# Nanobody substitutions at an acidic site on a Sutterella KTSC protein

This site on the KTSC domain-containing protein from Sutterella posed a mixed chemical problem. Acidic side chains, costly to bury without polar partners, lay beside hydrophobic residues, arginines and exposed loop backbone. All structures and effects described here were computed rather than measured.

Target: MKRIPIHRGGITSAGYDRTRRWLDVEFDTKRVLRAENVGSEIADRFLHSSAPHEYWKEEIEDVYTVREISAKESDEEKPAAKKSIDDLKRLFGDL

Starting nanobody: QVQLQESGGGLVQPGGSLRLSCAASGTIVSERNMGWYRQAPGKERELVASIGRSGGINYAESVEGRFTISRDNVKNTLYLQMNSLKPEDTAMYYCRDNKLNSWGQGTQVTVSS

Numbering runs sequentially along each chain, and residues belong to the binder unless labelled as the target's. Initially, CDR1 and CDR3 met the acidic helix around target Glu58, while CDR2 stretched from there to target Arg21. Each variant was built on and compared with the incumbent, the best design so far.

## Serine 54 to tyrosine, glycine 56 to leucine

With these CDR2 substitutions, predicted binding came out far weaker than the starting design's. Ser54 had made backbone hydrogen bonds to target Arg45 and Glu59, whereas tyrosine found no stable partner. Leu56 gained packing against target Glu41 and Ile42, apparently too little to compensate.

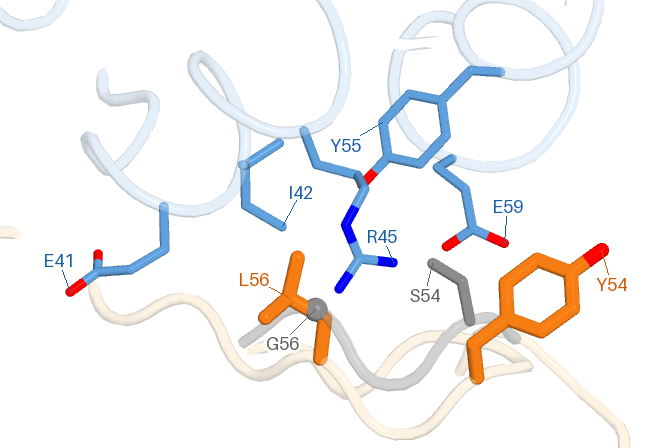
Serine 54 to tyrosine and glycine 56 to leucine (old side chains gray, new orange), with target Glu41, Ile42, Arg45 and Glu59 (blue). Each close-up shows one of several predicted models, with close polar atoms joined by dashes; the description keeps to bonds found in a majority of the models.

## Arginine 53 to asparagine, asparagine 58 to valine

Modelled affinity was greatly lowered, and no reliable pose emerged. Asparagine lacks the charge for Arg53's salt bridge to target Glu58, and valine's side chain cannot reproduce Asn58's hydrogen bonds to the target backbone at Asn37 and Gly39. Either loss may have mattered.

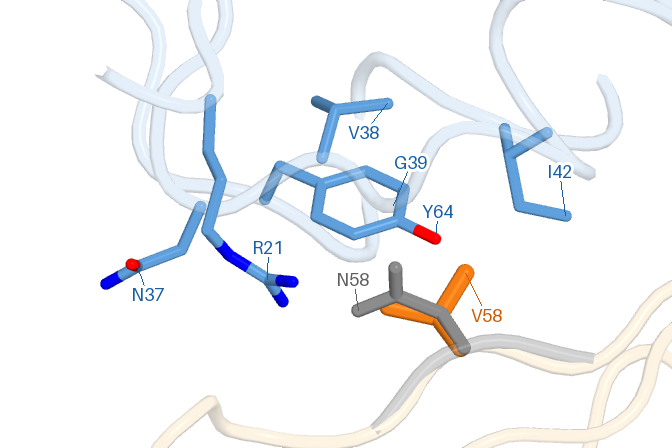
Asparagine 58 to valine, overlaid on the earlier pose, with target Asn37, Gly39 and Tyr64.

## Asparagine 33 to arginine, tyrosine 59 to phenylalanine, lysine 99 to leucine

Checked in silico, this looked like a large downgrade, with uncertain placement. Asn33 in CDR1 had hydrogen-bonded to target Glu58 and Glu59, and Lys99 in CDR3 had paired with target Asp62. Crowding by arginine or loss of lysine's charge was a plausible cause.

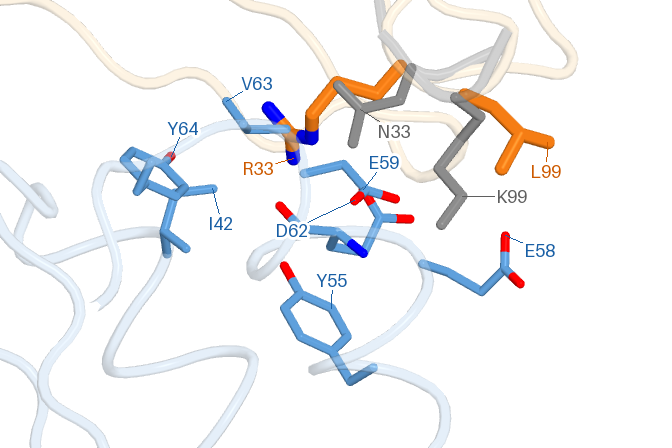
Asparagine 33 to arginine and lysine 99 to leucine, overlaid on the earlier pose, with target Glu58, Glu59 and Asp62.

## Asparagine 98 to tyrosine

This variant outperformed the incumbent in predicted binding and replaced it. Both side chains rested against target Val63, but the aromatic ring probably covered that hydrophobic residue better. The gain came even though neighbouring Lys99 lost contacts, including its salt bridge to target Asp62.

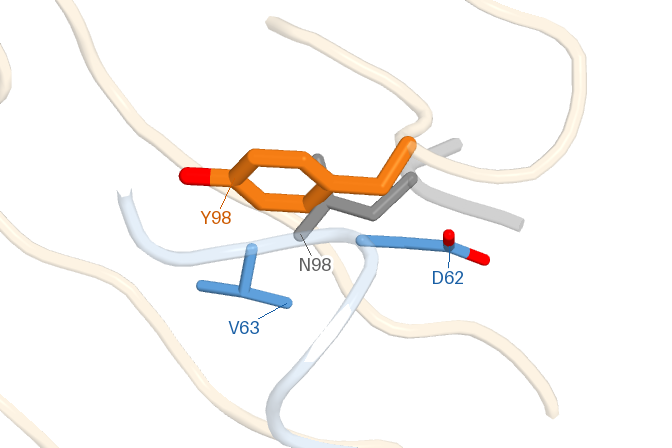
Asparagine 98 to tyrosine, with target Asp62 and Val63.

## Glycine 56 to glutamate, isoleucine 57 to leucine

This variant was dropped: it was predicted to bind far worse. The original CDR2 residues had only grazed target Glu41 and Ile42. The new carboxylate may have repelled that target glutamate, though there was no dependable pose to check.

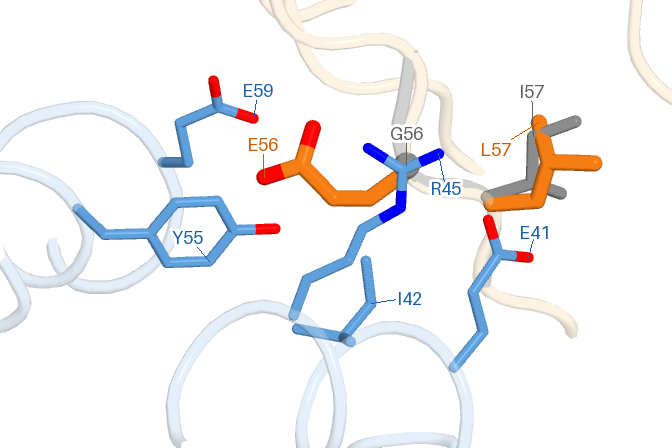
Glycine 56 to glutamate and isoleucine 57 to leucine, overlaid on the earlier pose, with target Glu41, Ile42 and Arg45.

## Arginine 53 to lysine

With arginine 53 to lysine, computed binding came out much weaker. Lysine kept the salt bridge to target Glu58, but the binder shifted. Asn58 lost its hold on target Asn37, Gly39 and Ile42 and, along with Ser50, bonded to the backbone of target Val63. That rearrangement probably carried the cost.

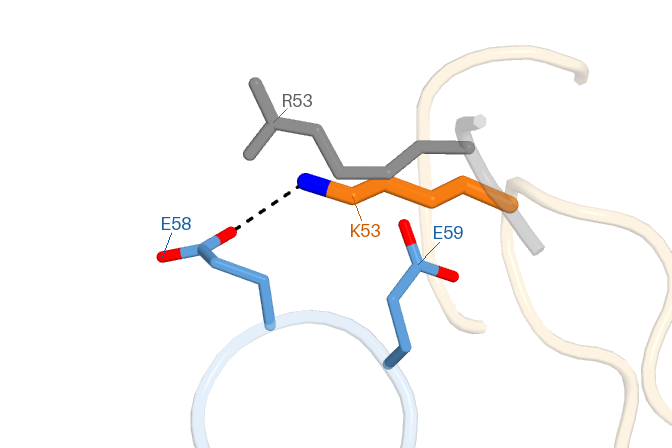
Arginine 53 to lysine, with target Glu58 and Glu59.

## Serine 54 to asparagine, tyrosine 98 to lysine

Relative to the incumbent, predicted affinity fell sharply, and the complex could not be modelled confidently. Asparagine may have disturbed serine's hydrogen bonds to target Glu59, while lysine removed the ring that had lain against target Val63.

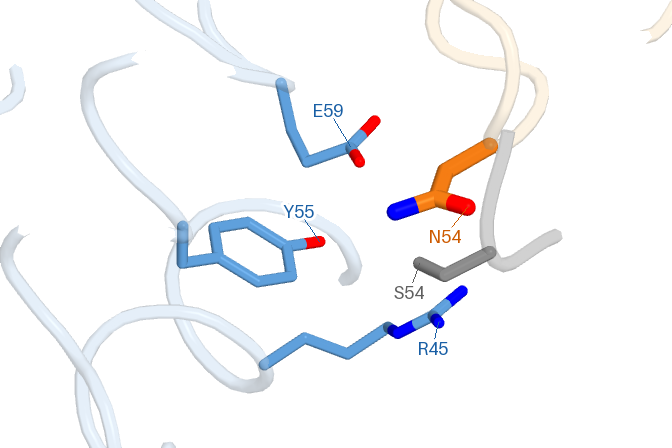
Serine 54 to asparagine, with target Arg45, Tyr55 and Glu59.

## Asparagine 33, arginine 53 and isoleucine 57 to lysine

In silico, this looked like a severe downgrade and gave no trustworthy pose. Asn33 had bonded to the backbone of target Glu58 and touched target Val63. A long lysine may have fitted poorly there, despite the acidic surroundings, but its effect was not isolated.

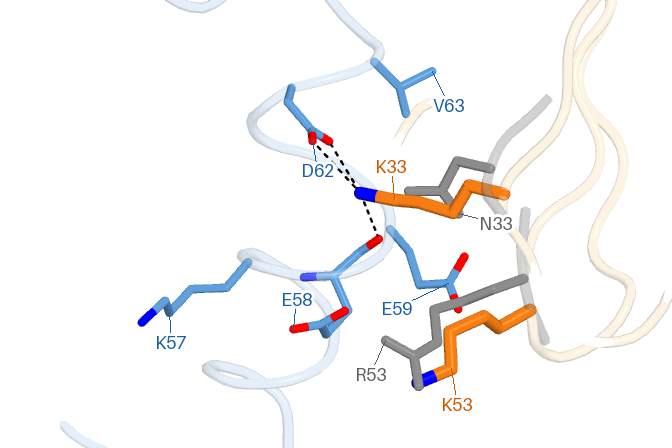
Asparagine 33 and arginine 53 to lysine, with target Glu58, Glu59 and Val63.

## Arginine 32 to histidine, isoleucine 57 to lysine

This variant's modelled binding surpassed the incumbent's, and both substitutions were carried forward. Neither residue at position 32 held a steady contact. Where isoleucine had only brushed target Glu41, Lys57 made a backbone hydrogen bond to it. Its positive charge may also have helped, although neither substitution could be credited alone.

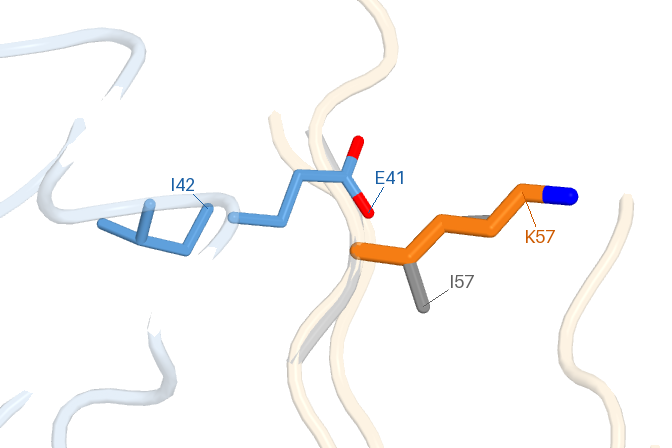
Isoleucine 57 to lysine, with target Glu41 and Ile42.

## Arginine 53 to lysine, alongside His32 and Lys57

This variant brought no real gain or loss in predicted binding, so the incumbent stayed. Lysine preserved the salt bridge to target Glu58 and the packing against target Glu59. This time the pose held, suggesting that the substitution's effect depended on the surrounding sequence.

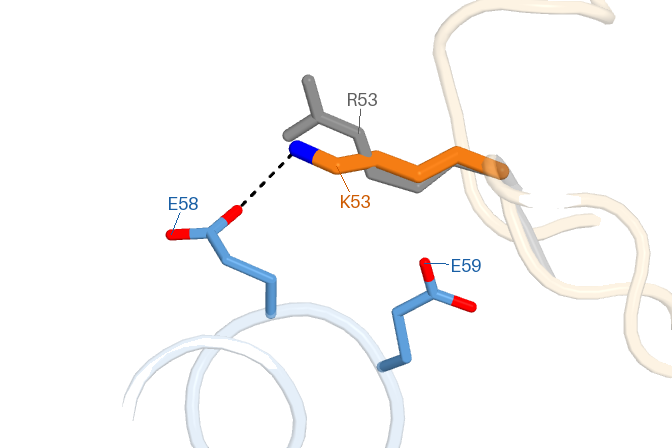
Arginine 53 to lysine, with target Glu58 and Glu59.

## Asparagine 33 to serine, tyrosine 98 to phenylalanine, lysine 99 to methionine

With these substitutions, predicted binding came out far weaker. The shorter Ser33 lost hydrogen bonds to target Glu58 and Asp62. Phe98 still met target Val63 but no longer target Asp62, and Met99 lost lysine's glancing contact with it. Leaving that aspartate unpartnered probably hurt.

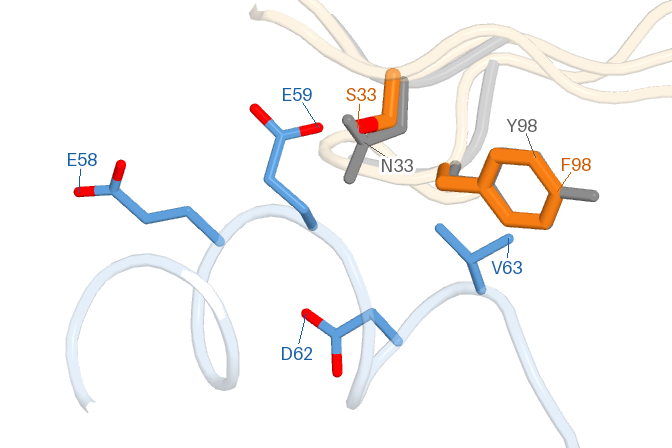
Asparagine 33 to serine and tyrosine 98 to phenylalanine, with target Glu58, Asp62 and Val63.

## Valine 29 to phenylalanine, arginine 53 to lysine, leucine 100 to alanine

Computed affinity was raised, and this variant became the incumbent. The contacts did not explain why. Positions 29 and 100 had no stable target contact before or after, Lys53 kept the bridge to target Glu58, and framework Glu64 lost its bridge to target Arg21.

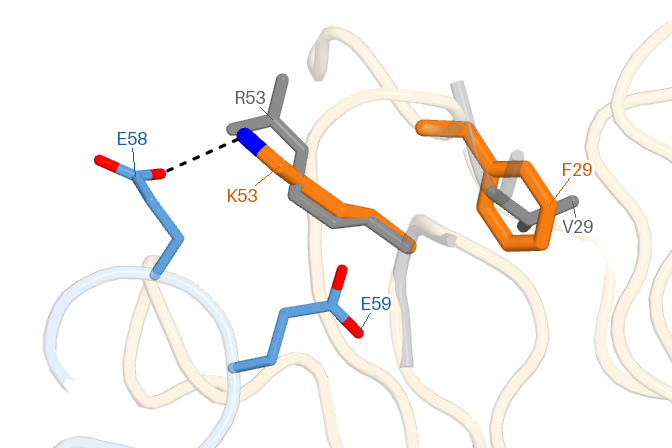
Valine 29 to phenylalanine and arginine 53 to lysine, with target Glu58 and Glu59.

## Glycine 52 to aspartate, tyrosine 98 to lysine, lysine 99 to alanine

Checked computationally, this looked like a major downgrade, with no convincing pose. Gly52 had sat near target Glu59, where aspartate would risk repulsion. Losing the tyrosine ring from target Asp62 and Val63 may have added to the damage.

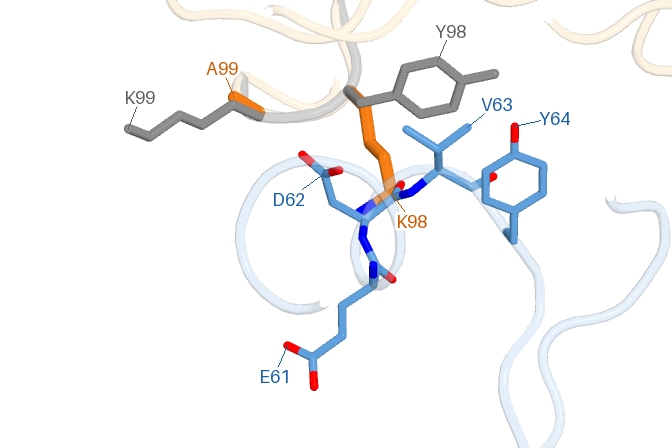
Tyrosine 98 to lysine and lysine 99 to alanine, overlaid on the earlier pose, with target Asp62 and Val63.

## Asparagine 58 to serine, tyrosine 59 to phenylalanine

This variant's predicted binding fell far short of the incumbent's. Ser58 still reached target Gly39 and Tyr64 but lost target Asn37 and Ile42, and Lys57 lost its bond to target Glu41. Phe59 kept the backbone bond to target Arg21, making the shortened side chain at 58 the likelier cause.

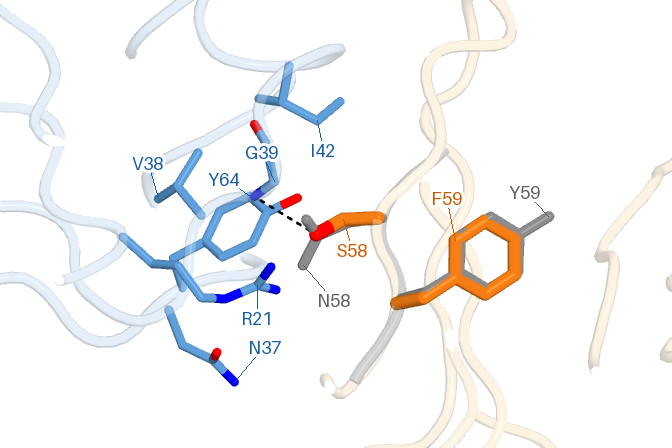
Asparagine 58 to serine and tyrosine 59 to phenylalanine, with target Arg21, Asn37, Gly39 and Ile42.

## Serine 54 to lysine, glycine 55 to serine, tyrosine 59 to phenylalanine

This variant was set aside: modelled binding was far worse. Lys54 gained a backbone bond to target Arg45 but only leaned against target Glu59, losing serine's hydrogen bonds. Contacts at 55 and 59 were unchanged, which pointed tentatively to position 54.

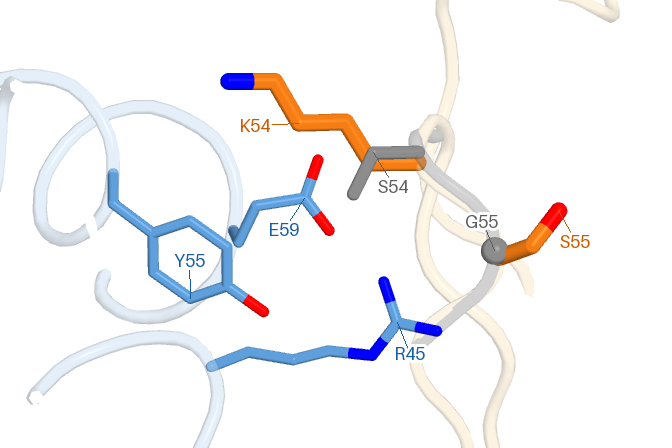
Serine 54 to lysine and glycine 55 to serine, with target Arg45 and Glu59.

## Asparagine 33 to tyrosine, serine 54 to glycine, lysine 57 to arginine

With these substitutions, expected binding came out much weaker, and the pose was unresolved. Tyrosine may have been too bulky for Asn33's place beside target Glu58 and Asp62, while glycine removed the hydroxyl that had bonded to target Glu59.

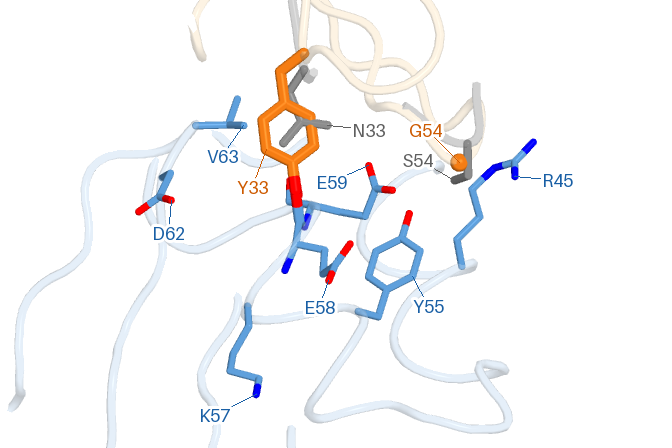
Asparagine 33 to tyrosine and serine 54 to glycine, with target Glu58, Glu59 and Asp62.

## Histidine 32 to arginine, asparagine 33 to serine, tyrosine 98 to phenylalanine

Predicted affinity was steeply lowered. Position 32 remained without a stable contact. Ser33 kept the bond to the backbone of target Glu58 but lost target Asp62 and Val63, and Phe98 also lost that aspartate. The amide and the tyrosine hydroxyl may both have served it.

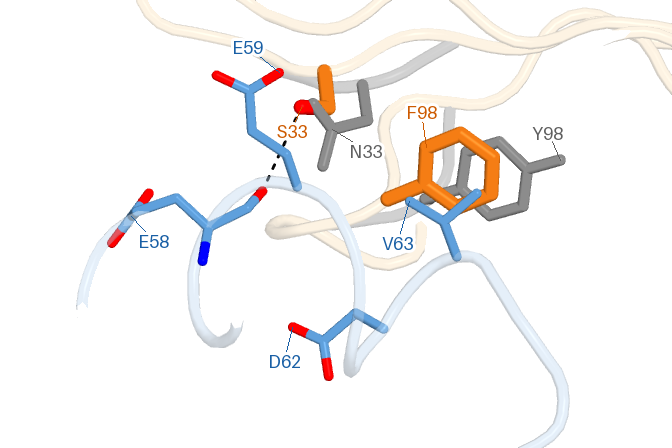
Asparagine 33 to serine and tyrosine 98 to phenylalanine, with target Glu58, Asp62 and Val63.

## The resulting design and the target's preferences

The best design, predicted to bind far better than the start, combined valine 29 to phenylalanine, arginine 32 to histidine, arginine 53 to lysine, isoleucine 57 to lysine, asparagine 98 to tyrosine and leucine 100 to alanine.

Final nanobody: QVQLQESGGGLVQPGGSLRLSCAASGTIFSEHNMGWYRQAPGKERELVASIGKSGGKNYAESVEGRFTISRDNVKNTLYLQMNSLKPEDTAMYYCRDYKANSWGQGTQVTVSS

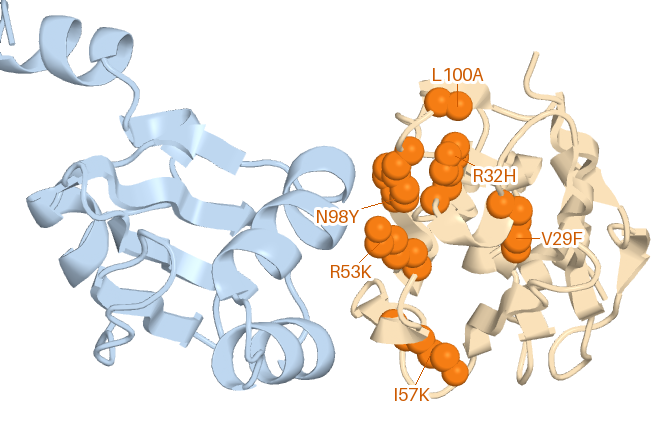
The final complex, with the target pale blue, the binder pale orange and substituted side chains as orange spheres.

The predictions favored compact hydrogen-bonding side chains at the core: Asn33 against target Glu58 and Asp62, Ser54 against target Glu59, and Asn58 along the target backbone at Asn37 and Gly39. They also favored tyrosine at 98 over target Val63, the only gain traced to a single substitution. Position 53 supplied a positive charge for target Glu58, with lysine tolerated in some backgrounds only. Lys57 and Tyr59 reached target Glu41 and Arg21 through backbone bonds, so their side-chain requirements were less clear.

The predictions disfavored variants that resized 33, 54 or 58, replaced Tyr98, or added acids at 52 or 56. Those substitutions always came in combinations, so each individual warning remains an inference.